The target is a VOC family protein from Bacteroidota, possibly a single domain of it. Its binding site spans a helix end, a long loop and neighbouring strands.

Target sequence: MKLRVARHTTDLGKIKAFYIDILGFELLGSFEAHDGYDGIFIGLPGKDWHLEFTVSADAPVHKPDEDDLLVLYPDGIGEYDDLIGRSSKANVPEVVAKNPYWQTNGRIFADPDGFGVCIVKPV

Starting 66-residue minibinder: SERLRRRLAEMTARELYDVAVEAAKNDPEALREYNREQRENAYAYTPEERHRMLVEKAAELVERAQ

Initially, binder Y17 and N35 lie against the target's V95 and V96, Y43 rests by its P93 and P112, and R14 forms a salt bridge with its E94. All mutations are in the binder, each applied to the best design so far, the parent sequence. Structures and effects alike come from computation, not experiment.

## Design 1

Y17→K, N35→V and Y43→W may render the binder less potent than the parent sequence. No reliable pose emerges. Lysine removes a ring that lay along target E94–V96, and valine cannot make asparagine's side-chain hydrogen bonds, but the three effects cannot be separated.

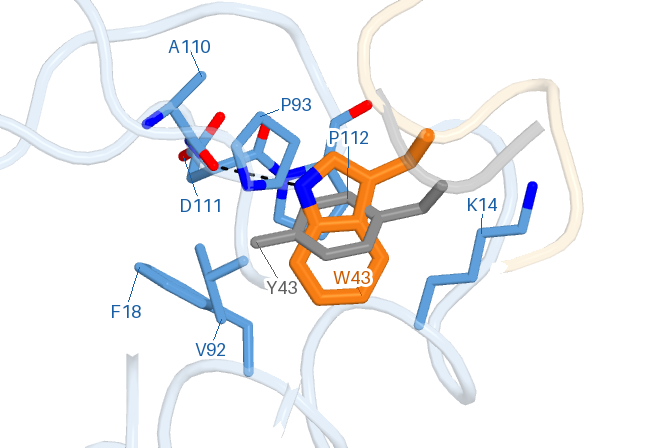
Y43→W near target K14, P93 and P112, with the old side chain gray, the new one orange and target residues blue. The close-ups each come from a single predicted structure, whose polar contacts are dashed; a bond that most other predictions lack is treated as absent in the text.

## Design 2

With V21→A and L31→I applied, binding is presumably maintained. Position 21 withdraws from target V96 as I31 moves against it, so one hydrophobic contact may replace another. The parent sequence stays.

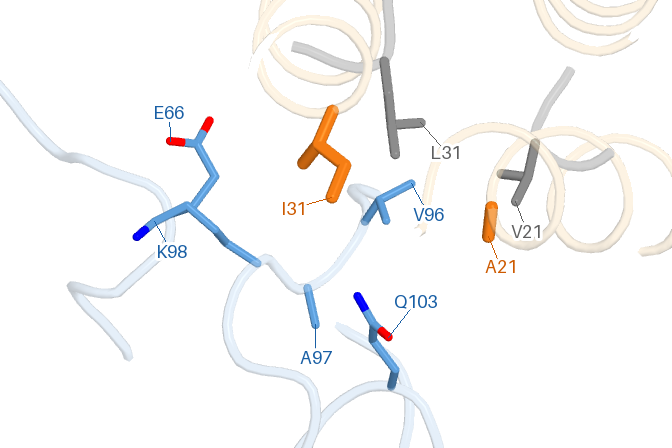
V21→A and L31→I around target V96.

## Design 3

Think of T12→D and Y17→F as a predicted upgrade. F17 covers target E94–V96 as tyrosine did, suggesting the hydroxyl is dispensable, while D12 grazes target S88. Binder A13 and R14 also engage S88, and a salt bridge from binder D18 to target R107 appears as R14 loses its bridge to target E94. Both mutations carry forward, with credit unresolved.

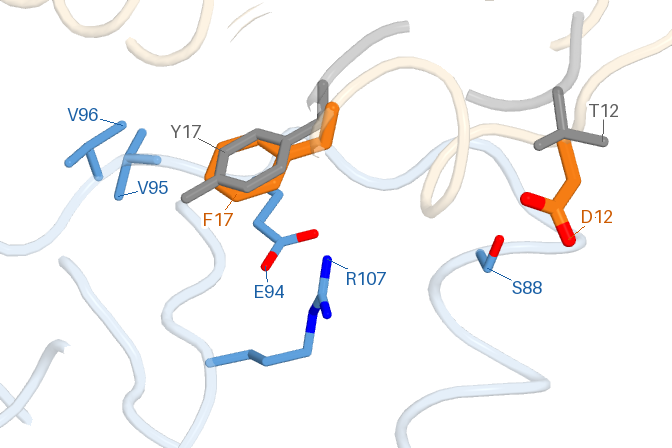
T12→D and Y17→F with target S88 and E94–V96.

## Design 4

Assuming the binder acquires Q38→V, the modelled complex is more stable. In helix 3, valine gives up a hydrogen bond to the target's E94 backbone and nestles against P93 and V95, a nonpolar patch that probably suits it better. Binder D12 also gains a hydrogen bond to target S88. V38 is kept.

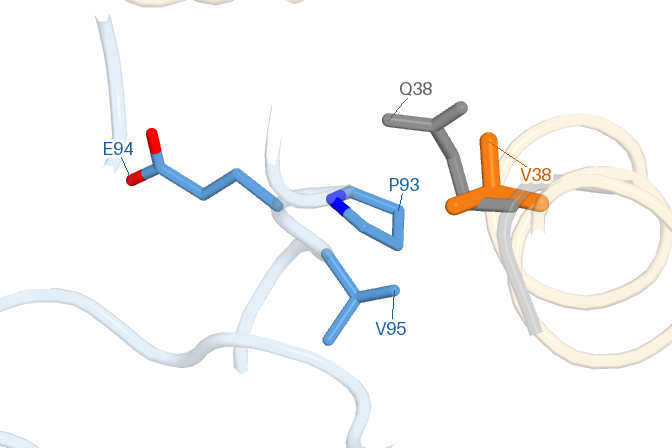
Q38→V beside target P93, E94 and V95.

## Design 5

The computed verdict on R14→V and L54→Q is improved binding. V14 retains the contacts with target I84 and R107 and the backbone hydrogen bond to S88, and now sits against S88 too. Removing a positive charge beside R107 plausibly helps. Position 54 has no lasting target contact either way. Both mutations are kept.

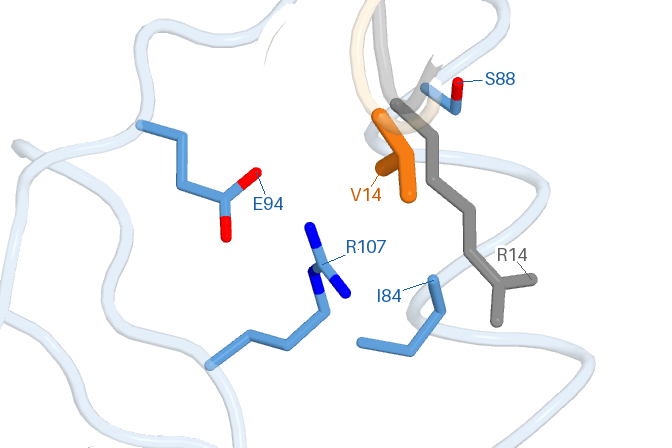
R14→V among target I84, S88 and R107.

## Design 6

The variant with V14→R and Y43→F shows a large predicted affinity loss. R14 bridges to target E94 but brings like charge close to R107 and leaves I84 and S88. F43, lacking a hydroxyl, loses the hydrogen bond to the target's A110 backbone and shifts from P93 toward F18 and V92. Either mutation could be costly.

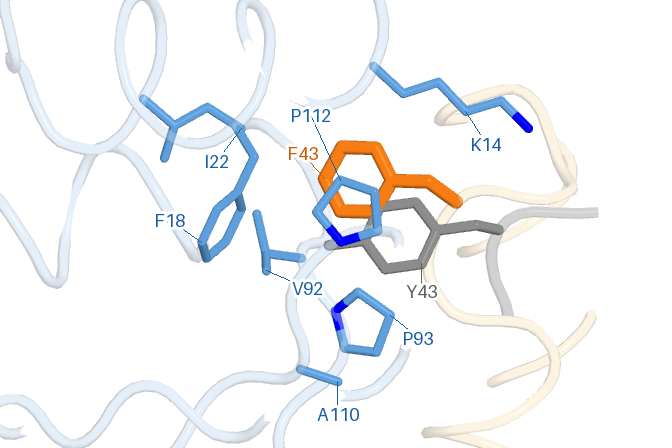
Y43→F with target F18, V92, P93 and A110.

## Design 7

F17→I may render the binder far less potent than the parent sequence. The model finds no trustworthy pose. Since this is the only mutation, hydrophobicity alone seems insufficient here: a branched side chain probably cannot replace a flat ring along target E94–V96.

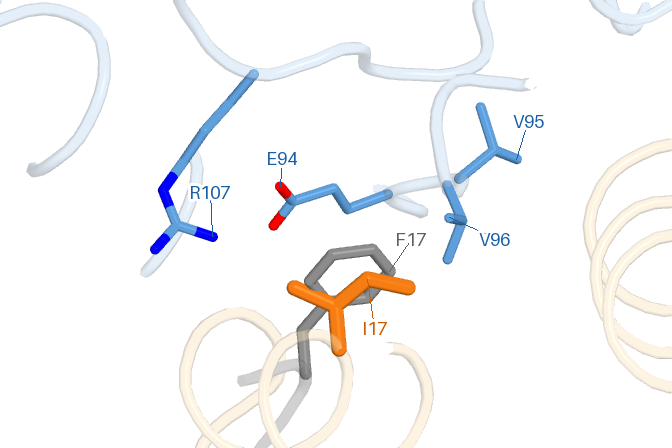
F17→I beside target E94, V95 and V96.

## Design 8

With N35→M and V38→R applied, binding is presumably reduced. M35 still touches target V95 and V96 but forfeits hydrogen bonds to E66 and the V96 backbone. R38 bonds to the target's E94 backbone and leaves V95, much like the earlier glutamine. Both exchanges may contribute.

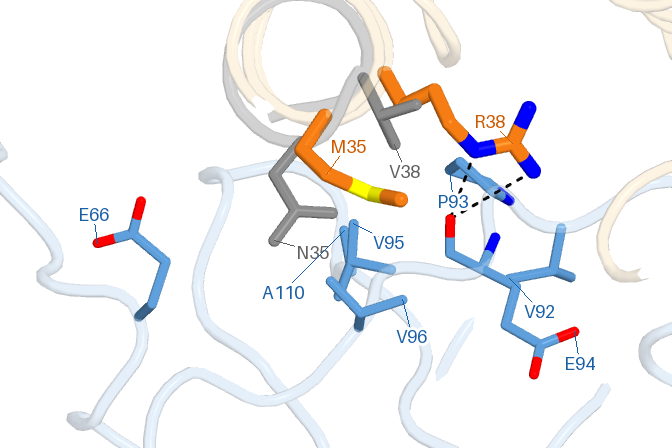
N35→M and V38→R with target E66 and P93–V96.

## Design 9

Think of V21→I and R50→E as a predicted downgrade. I21 makes fuller contact with target V96, but in helix 4, E50 only brushes target N91 and P93. Arginine lay against P93 and hydrogen-bonded to the N91 backbone, so its removal is the likelier cost, although binder Q54 picks up a bond to that backbone.

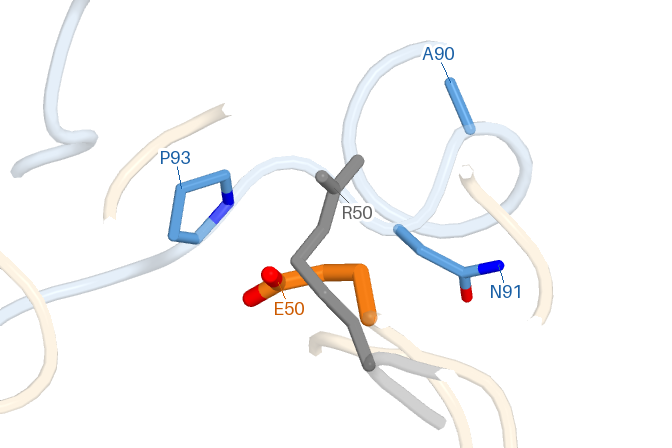
R50→E near target N91 and P93.

## Design 10

Assuming the binder acquires V14→T and F17→N, the modelled complex is much less stable, with no dependable pose. Both mutations put polar groups where nonpolar ones met the target, at I84 and along E94–V96. Given design 7, losing the ring may be explanation enough.

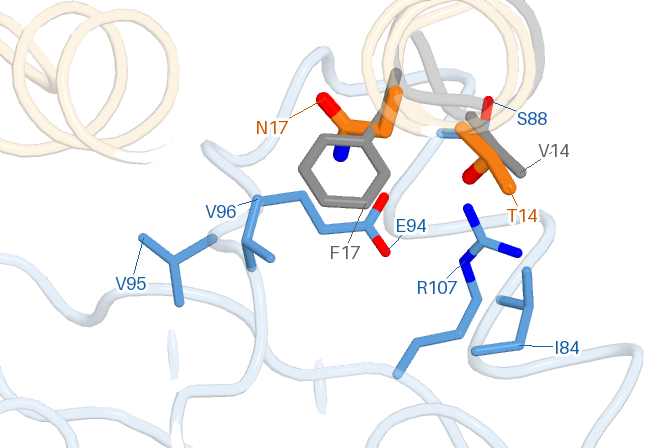
V14→T and F17→N laid onto the earlier design's pose, with target I84, S88 and E94–V96.

## Design 11

The computed verdict on V21→L is essentially unchanged binding. Leucine settles against target V96, which valine only grazed, yet the extra contact brings no clear benefit. The parent sequence keeps V21.

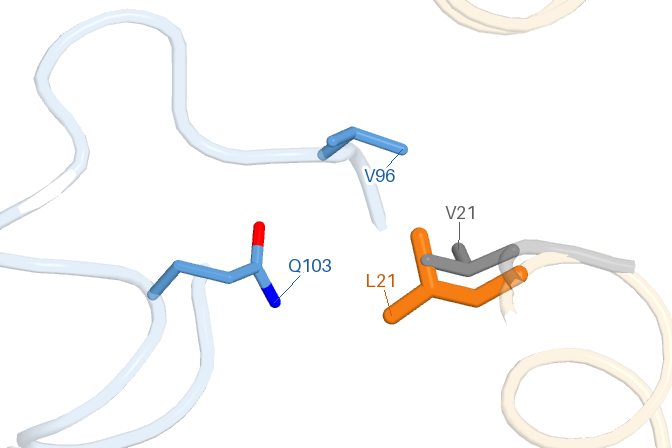
V21→L near target V96 and Q103.

## Design 12

The V14→Q variant shows a predicted affinity loss. Glutamine preserves the backbone hydrogen bond to target S88 and the contact with R107, but no longer fits against I84 or S88. As it is uncharged, valine's advantage probably involves compact nonpolar packing as well as avoiding repulsion.

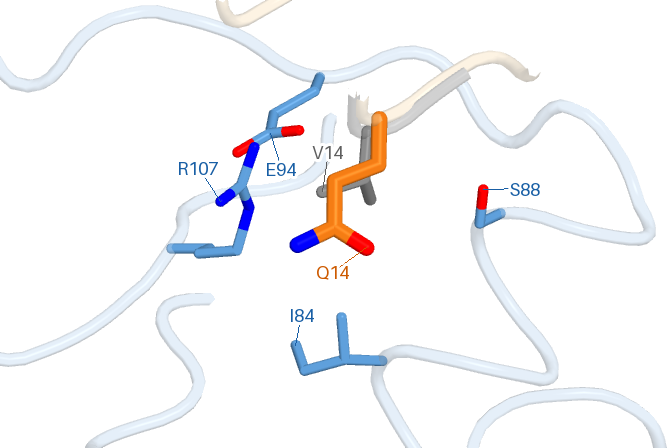
V14→Q among target I84, S88 and R107.

## Design 13

D12→E and F17→W may render the binder far less potent than the parent sequence. E12 still hydrogen-bonds to target S88 but packs less closely. W17 covers target E94–V96 and adds a hydrogen bond to E94, while binder V14 loses target I84. The larger residues may displace helix 2, though these contacts hardly explain so large a drop.

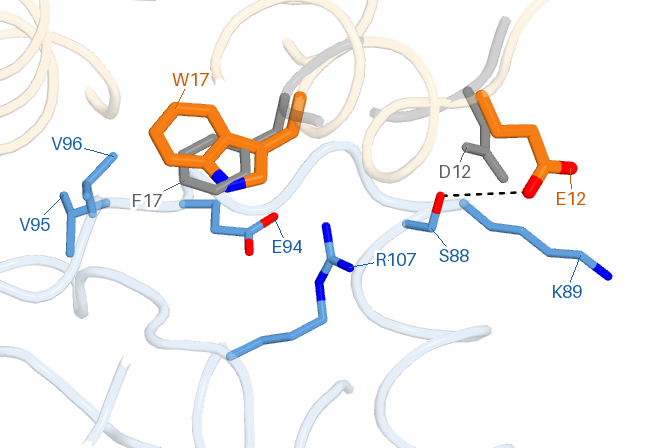
D12→E and F17→W with target S88 and E94–V96.

## Design 14

With Y34→T and A42→P applied, binding is presumably much reduced. Position 34 loses only a faint contact with target E94, whereas position 42 moves from target P93 to P112. Proline may distort the end of helix 3, consistent with neighbouring Y43 losing its backbone hydrogen bond to target K14 and its packing against A110.

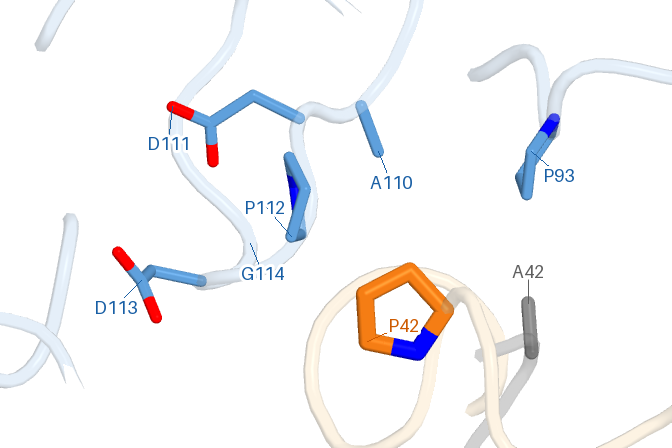
A42→P near target P93, A110 and P112.

## Design 15

Think of D12→E, R39→E and R50→I as a large predicted downgrade. R39 hydrogen-bonded to the target backbone at P64 and G114; E39 scarcely reaches P64 and may be repelled by target E66. I50 gives up the bond to target N91 and the contact with P93, and E12 again packs less against S88. No single cause is isolated.

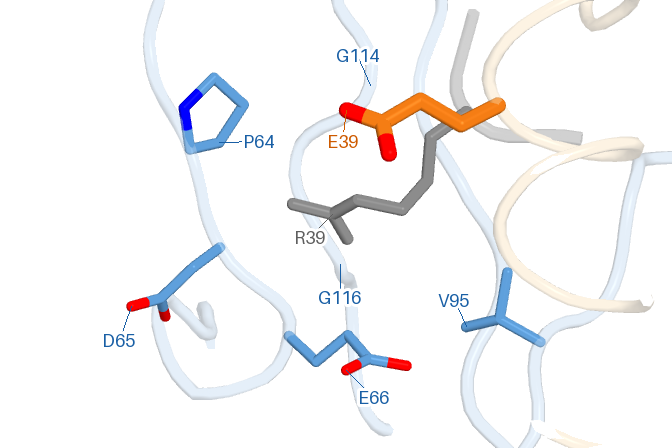
R39→E with target P64, D65, E66 and G114.

## Design 16

Assuming the binder acquires V14→R and R52→A, the modelled complex is much less stable. Position 52 has no persistent target contact in either form. R14 again loses packing against target I84 and S88, and binder A13 loses its backbone bond to S88, making the arginine the likelier cause.

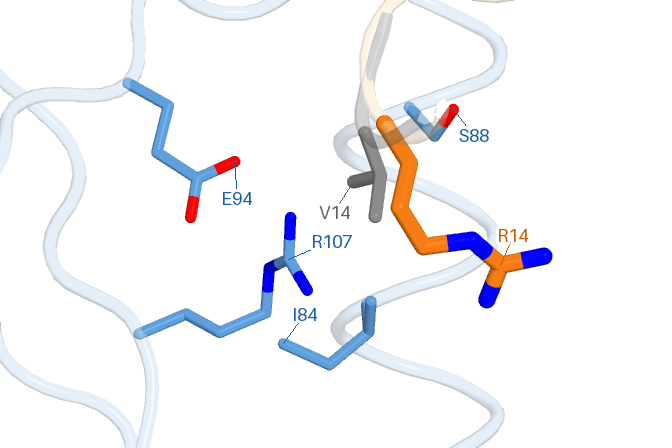
V14→R among target I84, S88 and R107.

## Design 17

The computed verdict on Y43→W is essentially unchanged binding. Tryptophan keeps the hydrogen bonds to target K14 and A110, adds one to the D111 backbone and reaches F18, while binder V14 slips off target I84. This tolerance suggests that design 1 suffered from its other mutations. Y43 stays.

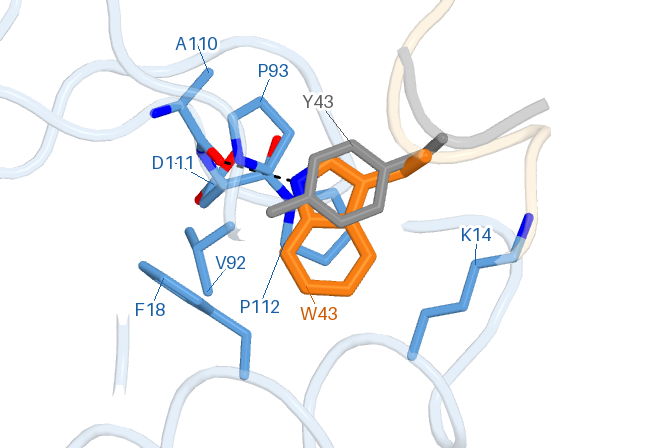
Y43→W with target K14, F18, A110 and D111.

## Design 18

The variant with A13→G, L31→I and R52→A shows a predicted affinity gain. Dropping alanine's methyl apparently lets the start of helix 2 approach the target: G13 adds a backbone-to-backbone hydrogen bond with S88 and a bond to N91. I31 firms up contact with target V96, and A52 remains off the interface. All three carry forward, with none tested alone.

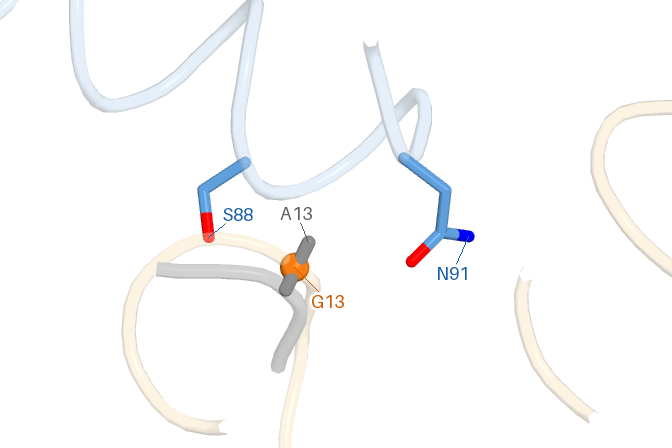
A13→G beside target S88 and N91.

## Design 19

R39→Y and R50→I may render the binder far less potent than the parent sequence. Y39 touches target E66, V95, A110 and G114 but loses the hydrogen bond to the P64 backbone. I50 again gives up the N91 bond and the P93 contact. Broader packing apparently does not make up for losing both arginines.

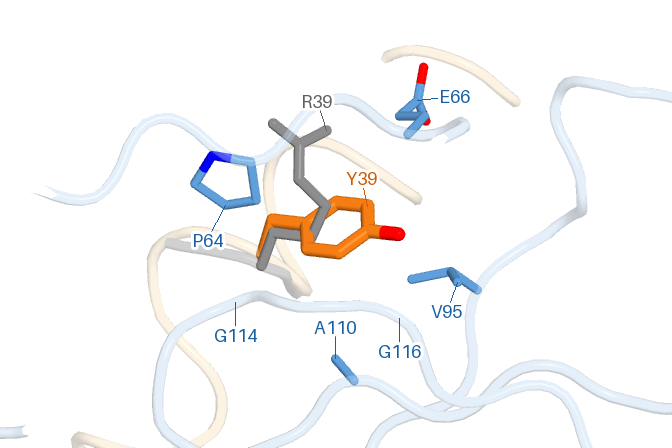
R39→Y with target P64, E66, V95 and G114.

## What the predictions favor

Design 18 is the best overall, with a confidently modelled interface and far better predicted binding than the start. It carries T12→D, A13→G, R14→V, Y17→F, L31→I, Q38→V, R52→A and L54→Q.

Final sequence: SERLRRRLAEMDGVELFDVAVEAAKNDPEAIREYNREVRENAYAYTPEERHAMQVEKAAELVERAQ

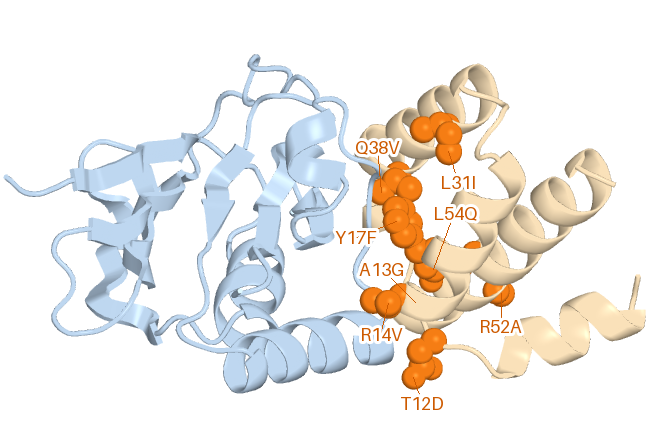
The final complex, with the target pale blue, the binder pale orange and side chains that differ from the start as orange spheres.

Around target I84, S88 and N91, the predictions favor small binder residues: D12, G13 and a nonpolar V14, with D18 pairing with target R107. Along the target's P93–V96 stretch, they favor phenylalanine at 17, valine at 38 and alanine at 42. I31 adds contact with V96, while extra bulk at 21 brings no evident gain.

Hydrogen bonds to the target backbone appear to secure the rest: binder N35 to V96, R39 to P64, R50 to N91, and tyrosine or tryptophan at 43 to A110. Designs lacking these donors fare worse, though always with other mutations present.

The clearest predicted liabilities are long polar or positive side chains at 14 and loss of the ring at 17. Tryptophan at 17, glutamate at 12 and proline at 42 also look best avoided, on the weaker evidence of combined mutations.